Scientist: The target is a UBC core domain-containing protein from the TACK group.

Target sequence: MLPMKLLLKRLSNEEEELRKESISFSKIDYYVGEKPKKIEVFTVYGPEKVPVVRKYTVKFVARGFVKKGYSIVPQWDHVASIYILRHYPIPNPKDRLGAPVRITWESDIFHPNIAPGPLYGGNGVVCWGILKKWLKTITLLQLIRGLQMLVQNPNPDDPIHNPPICLEAAEYFKKYKPVSWVIRDKK

Starting minibinder: QNFANLLDLEDVVDELEEAAKDRDRKKVQDLLEYLIAMAEDGDDKDEEFRALKKDLRALVRAMKQNSDDFDEILEMARKIVRRLMKVLKRMRQ

This is the structural model for those sequences.
Amino acid sequence: MLPMKLLLKRLSNEEEELRKESISFSKIDYYVGEKPKKIEVFTVYGPEKVPVVRKYTVKFVARGFVKKGYSIVPQWDHVASIYILRHYPIPNPKDRLGAPVRITWESDIFHPNIAPGPLYGGNGVVCWGILKKWLKTITLLQLIRGLQMLVQNPNPDDPIHNPPICLEAAEYFKKYKPVSWVIRDKK
Amino acid sequence: QNFANLLDLEDVVDELEEAAKDRDRKKVQDLLEYLIAMAEDGDDKDEEFRALKKDLRALVRAMKQNSDDFDEILEMARKIVRRLMKVLKRMRQ
């Protein structure tokens, strides 16, 4: 496990990558000396208390959707929180979510694999395989680029079941697949 | 793991030298365990790198057993770190 000094140096380098790519973020430190703070975060397995060093709140652009009344409309602006765990960047194989990060969606979204943020009636859970099979080389920038891909490529076959709006999104995207453009000329 | 994943290795080595100077057993162990974790997916075809991974694992095992010879453990750690820096310089592009 990295000493706190080296973890903070690594995070400073990764923040510079975000600035270079013009990614808007804010941060809150949760550590005191060498000690992380136990923070409750909602996961696909329910609430979990995790040892947090820092919370990033990031804003980014990706083609997504929101439900407004009966209409499903495009939404390009997204906000998510990324919690850095004390053992970052090394995954913990003893945990069901081995990743050294946790993610909470903060904005509204209509997506089978992302719950709306707490202010929008959801719990902000992100159902994403990378949280189960973390690669120790993943940077914050790569993580955010992966979130953009997740937003743009909903998977209706394995939706979040709670809140129920994610099931509704799964049914919608089975019928009205977003033309990402993905391989429509072949299939 | 990959060459890029070892870019902070010099900082880890510097902190390890400081921890050894201070005789901070826990910090030495934590840093050696970090080095092992970062090296686990490294190139197995490089014989020196494989030997270094084996030596690191043996050293951490000796530290966990609370062997009486912490000064020998520190000297072995210094030798492994020197060899690792040499291998890292060779692997840089």
């Amino acid at each position: 496990m990295l000493p706190m000094k080296l973890l903070l140096k690594r995070l400073s380098n990764e923040e510079e990558e975000l600035r270079k790519e013009s990614i808007s973020f804010s941060k809150i430190d949760y550590y005191v000396g060498e000690k992380p703070k136990k923070i409750e975060v909602f996961t696909v397995y329910g609430p979990e208390k995790v040892p947090v060093v820092r919370k990033y709140t990031v804003k980014f652009v990706a083609r997504g959707f929101v439900k407004k009344g009966y209409s499903i409309v495009p939404q390009w602006d997204h906000v998510a929180s990324i919690y850095i765990l004390r053992h970052y960047p090394i995954p913990n194989p003893k945990d069901r979510l081995g990743a050294p990060v946790r993610i909470t969606w903060e904005s509204d979204i209509f997506h089978p694999n992302i719950a709306p943020g707490p202010l929008y009636g959801g719990n902000g859970v992100v159902c994403w395989g990378i949280l189960k099979k973390w690669l120790k080389t993943i940077t914050l920038l790569q993580l955010i680029r992966g979130l953009q891909m997740l937003v743009q490529n909903p998977n209706p076959d394995d939706p979040i079941h709670n809140p129920p709006i994610c099931l509704e999104a799964a049914e919608y995207f089975k019928k009205y697949k977003p033309v990402s453009w993905v391989i429509r000329d072949k299939k | 793991q990959n060459f890029a994943n070892l870019l902070d290795l010099e900082d880890v080595v510097d902190e390890l030298e400081e921890a050894a100077k201070d005789r901070d057993r826990k910090k030495v162990q934590d840093l050696l365990e970090y080095l092992i974790a970062m090296a686990e997916d490294g190139d197995d075809k490089d014989e020196e790198f494989r030997a270094l991974k084996k030596d690191l694992r043996a050293l951490v095992r000796a530290m966990k057993q609370n062997s009486d010879d912490f000064d020998e453990i520190l000297e072995m750690a210094r030798k492994i770190v020197r060899r690792l820096m040499k291998v890292l310089k060779r692997m840089r592009q």

All structures and binding outcomes here are computational estimates, and none has been measured.

Would the binder change N5->K make predicted binding weaker than in the starting design, or stronger?

Colleague: Probably neither; the predictions are roughly equal. N5, in the binder's first helix, only grazes the target's T137. The longer lysine rests against that loop residue, but the added contact brings no clear gain, so the starting design remains the running best.

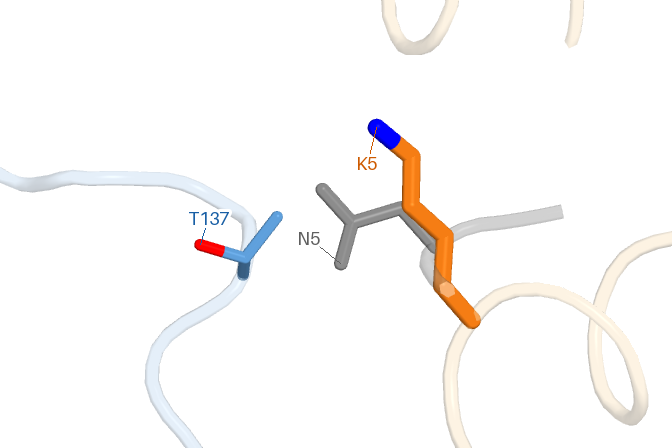
N5->K beside the target's T137, with the old side chain gray, the new one orange and target residues blue. In every panel, a dashed line is a polar contact in that particular model; the description keeps to bonds found in a majority of the models.

Scientist: Compare D8->Y/L31->V with the running best: which is predicted to bind more tightly?

Colleague: The running best, by a wide predicted margin. Originally, D8 in the first helix brushes the target's R10, and L31 in the second lies against its P3. The candidate has no reliable placement on the target. Tyrosine may be too bulky, or valine too short to reach the proline, but the two effects can't be separated.

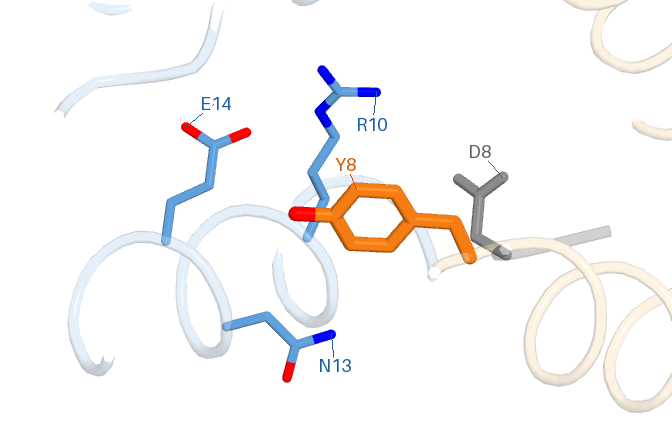
D8->Y with the target's R10, N13 and E14.

Scientist: With N5->T/D30->V, is modelled binding tightened or loosened?

Colleague: Greatly loosened, by the look of the prediction. N5 only skims the target's T137, and D30, in the second helix, only skims its M1, so those contacts hardly explain why a credible complex no longer emerges. Both new residues branch close to the backbone, which can be costly in a helix.

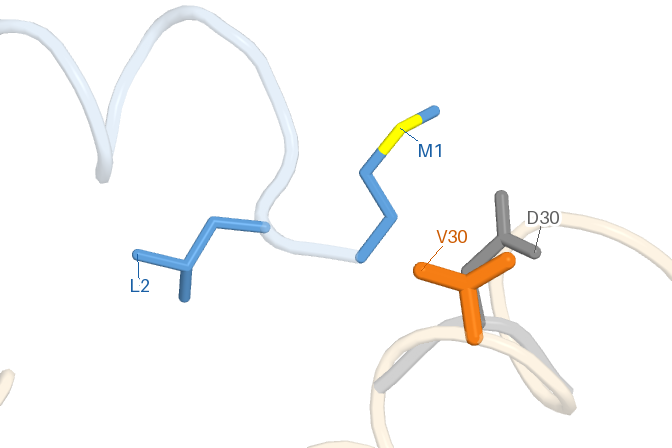
D30->V, overlaid on the earlier design's pose, with the target's M1 and L2.

Scientist: True or false: relative to the running best, E15->D is expected to favor binding.

Colleague: False; it is predicted to disfavor binding sharply. E15, in the first helix, forms a salt bridge with the target's K5 and lies against its L6. Aspartate keeps the charge but is one carbon shorter, and the binding arrangement becomes uncertain. I infer that the site needs glutamate's reach.

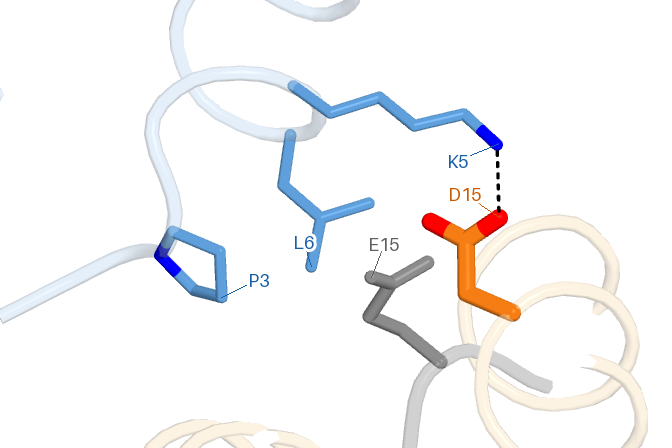
E15->D with the target's P3, K5 and L6.

Scientist: Does D30->L/Y34->I bring about stronger computed binding than the running best?

Colleague: No, predicted binding weakens greatly, with no dependable fit. D30 has little contact to lose, whereas Y34, a turn further along the second helix, nestles against the target's L2, P89 and I90. Isoleucine may be unable to cover that hydrophobic patch as a broad ring does, though D30->L could contribute too.

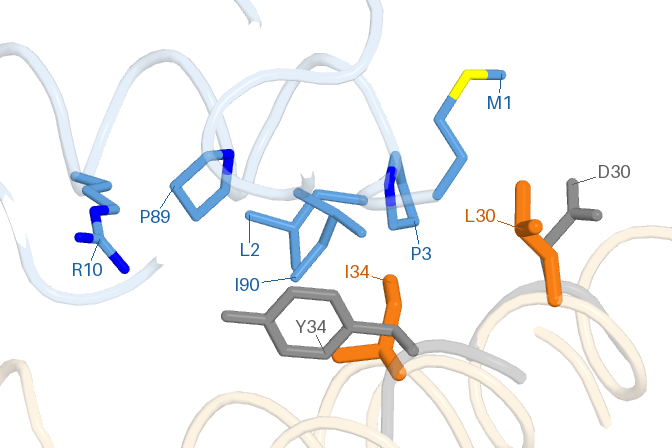
D30->L/Y34->I, overlaid on the earlier design's pose, with the target's M1, L2, P3, P89 and I90.

Scientist: Is E15->D/L31->Q predicted to bind more weakly than the running best, or more strongly?

Colleague: Much more weakly, the prediction suggests, and its position on the target is unresolved. It shortens the acid that pairs with the target's K5 and puts a polar amide where leucine meets its P3. Since E15->D alone is already so costly, we learn little about glutamine at 31.

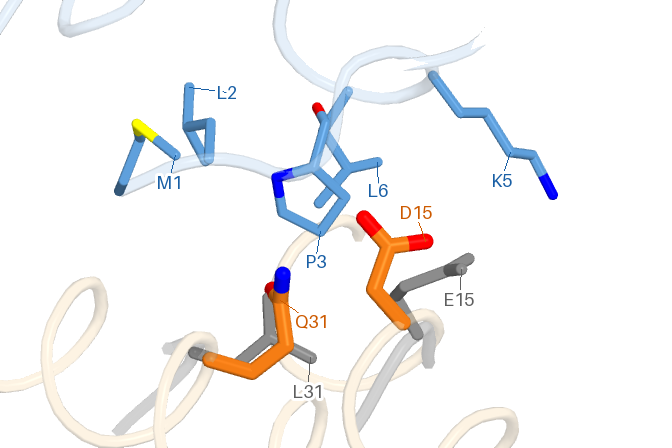
E15->D/L31->Q, overlaid on the earlier design's pose, with the target's P3, K5 and L6.

Scientist: Which is expected to bind more tightly, N5->M/S67->P or the running best?

Colleague: Neither; they look equivalent in the predictions. Like lysine, methionine turns a glancing touch on the target's T137 into real packing, without evident benefit. Position 67 sits in a binder loop and makes no lasting target contact as serine or proline. We still keep the starting design.

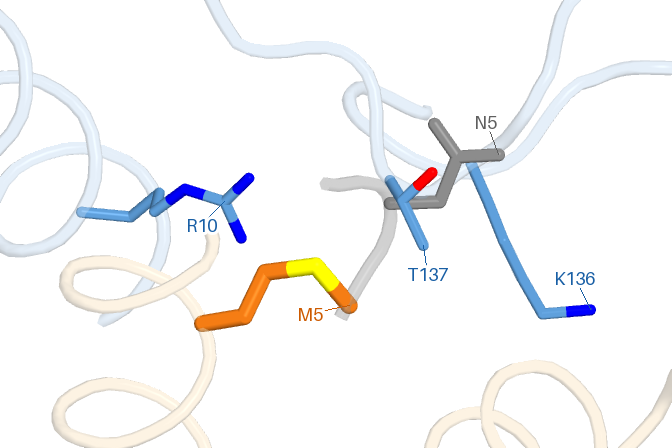
N5->M near the target's R10, K136 and T137, with the old binder overlaid on the new pose.

Scientist: Does V12->L/D30->R tighten or loosen predicted binding?

Colleague: It loosens it markedly in the model, leaving no trustworthy arrangement. V12, in the first helix, sits against the target's L6, where a larger leucine might crowd the fit. Arginine reverses the charge at 30, beside the target's M1, and may be unwelcome near a target helix rich in positive residues. Either could be responsible.

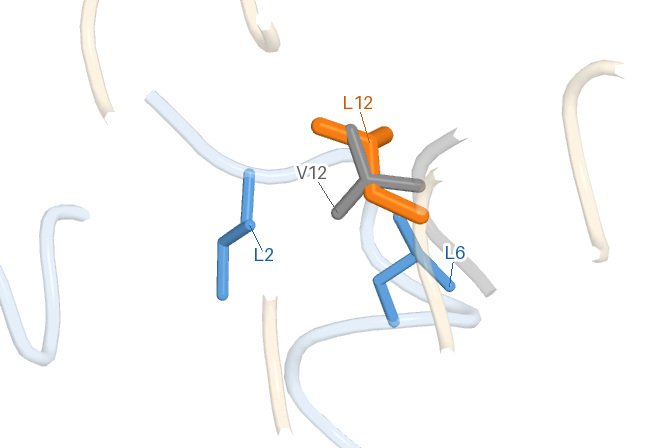
V12->L with the target's L2 and L6.

Scientist: True or false: relative to the running best, F3->R/N5->V is predicted to favor binding.

Colleague: True, according to the prediction, and it becomes the running best. Valine at 5 packs against the target's T137, which asparagine only grazed. F3, near the start of the first helix, has no consistent target contact, and arginine there approaches the target's K20, a like charge that shouldn't help.

Scientist: So does valine get the credit?

Colleague: We can't say, as neither change is tried alone, and lysine and methionine also reach T137 without a gain. The wider interface shifts too. The binder's D8 now packs against the target's R10, while E40 gains a salt bridge to its K136 and D41 a hydrogen bond to that lysine's backbone. The binder's V12 loses contact with L6. The benefit may come from this overall reseating.

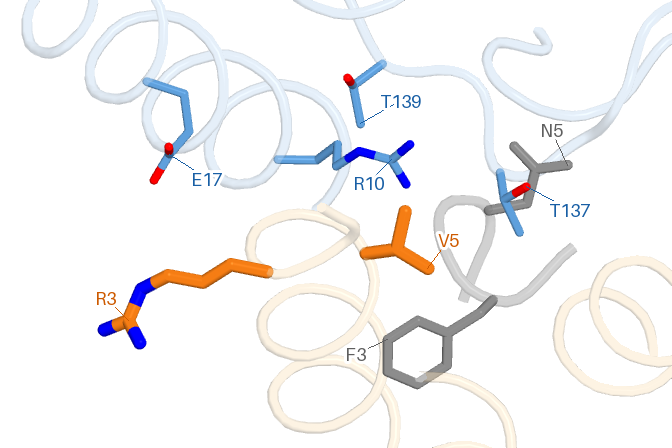
F3->R/N5->V with the target's R10, E17, T137 and T139, the old binder overlaid on the new pose.

Scientist: Does Y34->F give stronger modelled binding than this running best?

Colleague: No, predicted binding weakens. Phenylalanine still lies against the target's L2, P89 and I90, lacking only the hydroxyl. Yet further along the second helix, E40 loses its salt bridge to the target's K136, and D41 its hydrogen bond to that residue's backbone. Tyrosine may help position the helix, although the contacts don't show how.

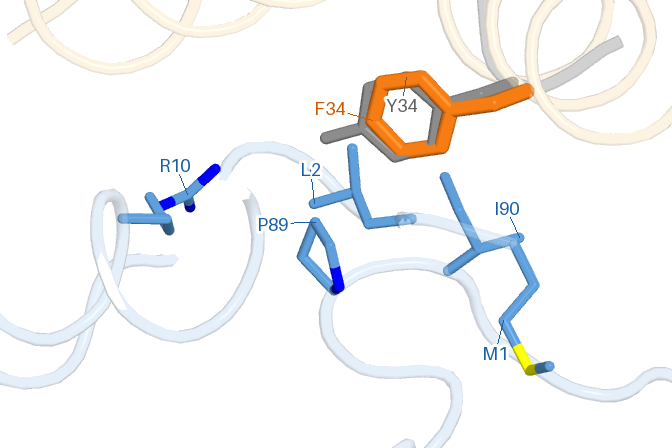
Y34->F with the target's M1, L2, R10, P89 and I90.

Scientist: Is D11->W/E40->Q expected to bind more weakly than the running best, or more strongly?

Colleague: Far more weakly, as modelled, with no convincing complex. D11, in the first helix, packs against the target's K9 and pairs with its charge, while E40, in the second, pairs with its K136. Neither bulky tryptophan nor neutral glutamine can form a salt bridge. That plausibly explains the drop, though we can't apportion it.

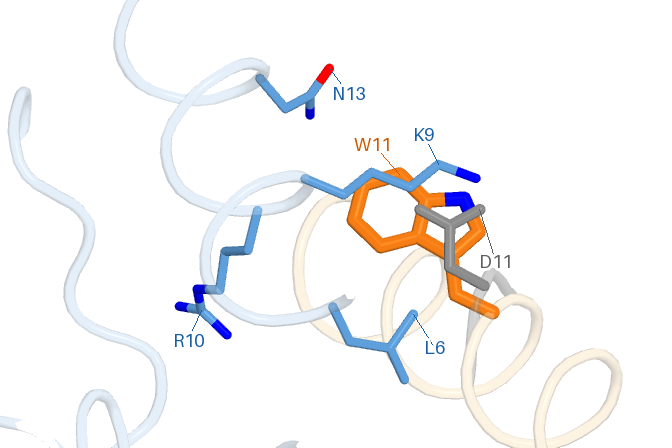
D11->W with the target's L6, K9, R10 and N13.

Scientist: Set D8->N against the running best: which is predicted to bind more tightly?

Colleague: The D8->N candidate, by a large predicted margin, so it takes over as the running best. D8, in the first helix, packs against the target's R10 and forms a salt bridge with it. Asparagine, nearly the same size, keeps the packing and makes a hydrogen bond instead.

Scientist: Why would giving up a salt bridge help?

Colleague: The contacts alone don't settle that. A charged group is costly to strip of water, so a neutral amide may satisfy the arginine more cheaply. It might also ease repulsion from the binder's nearby D11.

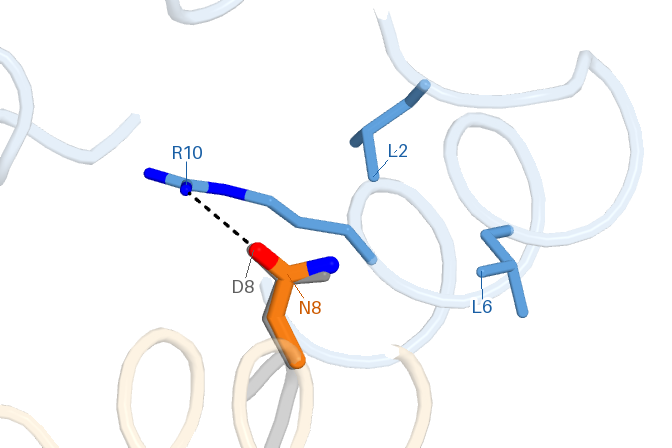
D8->N with the target's L2, L6 and R10.

Scientist: With V5->M/Y34->F, is computed binding tightened or loosened?

Colleague: Severely loosened, going by the prediction, and the placement is no longer reliable. The changes replace the valine on the target's T137 and the tyrosine on its L2, P89 and I90. Y34->F alone hurts the previous running best, so it is a suspect. Methionine at 5 is tolerated in the starting design but may suit this one less.

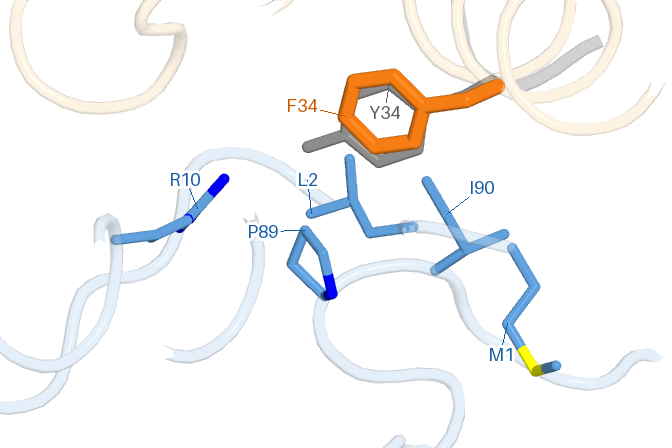
Y34->F with the target's M1, L2, R10, P89 and I90.

Scientist: True or false: relative to the running best, E15->Q is predicted to favor binding.

Colleague: False; it is expected to disfavor binding heavily, and no clear binding arrangement remains. Glutamine has the length to lie along the target's L6, but no charge to pair with its K5. Aspartate offers the charge without the length and also fares badly, so position 15 appears to need both.

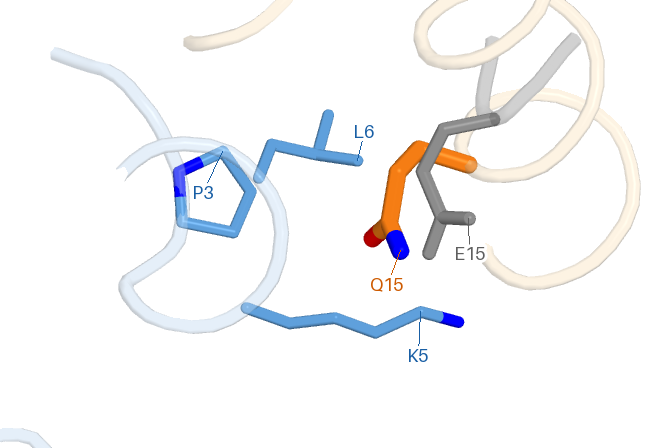
E15->Q, overlaid on the earlier design's pose, with the target's P3, K5 and L6.

Scientist: Does L31->I/D41->V bring about stronger predicted binding than the running best?

Colleague: No, computed binding falls steeply, and the candidate finds no definite seat. Both changes lie in the second helix. D41 packs against the target's K136, pairs with its charge and hydrogen-bonds to its backbone, and a valine side chain can't supply those polar interactions. Isoleucine also reshapes the surface offered to the target's P3. I suspect D41->V more, but it isn't tested alone.

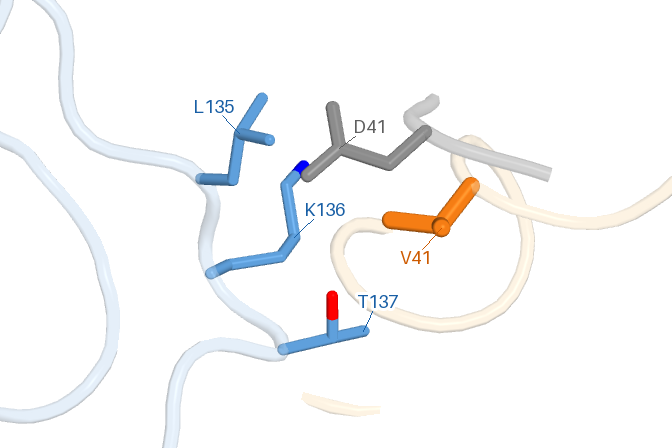
D41->V with the target's L135, K136 and T137.

Scientist: Which design is best overall?

Colleague: The one carrying F3->R/N5->V/D8->N. It is predicted to bind far better than the start, with a confidently modelled interface.

Final sequence: QNRAVLLNLEDVVDELEEAAKDRDRKKVQDLLEYLIAMAEDGDDKDEEFRALKKDLRALVRAMKQNSDDFDEILEMARKIVRRLMKVLKRMRQ

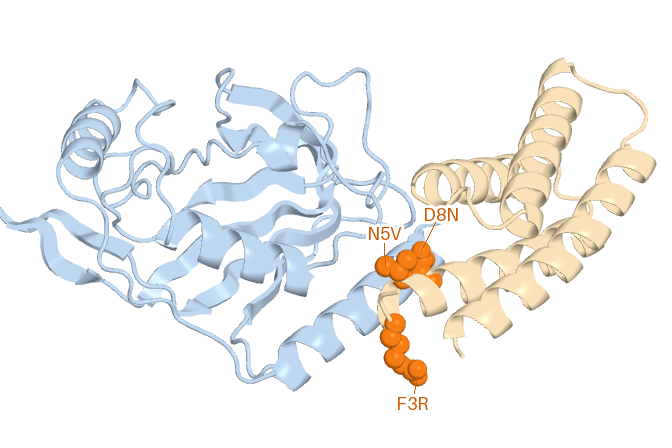
The whole final complex, with the target pale blue, the binder pale orange and the side chains that differ from the start as orange spheres.

Scientist: What does this target want from a binder?

Colleague: The predictions favor two helices that pair acids with the target's lysines and cover its hydrophobic patch. Along the first, they favor glutamate at 15 for K5 and L6, aspartate at 11 for K9, and a small neutral amide at 8 for R10. The binder's V5 rests on T137 and its A4 on N13 and E14, while N2, just before the helix, hydrogen-bonds to E17 and touches T139. V5 and R3 are supported only as a pair.

On the second helix, they favor leucine at 31 against the target's P3 and tyrosine at 34 across L2, P89 and I90. The binder's A37 and M38 add packing on I90 and join the acids E40 and D41 around K136.

The clearest things to avoid are shortening or neutralizing E15 and removing Y34's hydroxyl. Bulky residues at 8, 11 or 12, replacements at 30 or 31, and loss of the acids at 40 or 41 also look risky, though that evidence comes only from combined changes. Charge pairing is best judged site by site: the predictions favor an acid opposite the target's K5, but a neutral partner opposite its R10.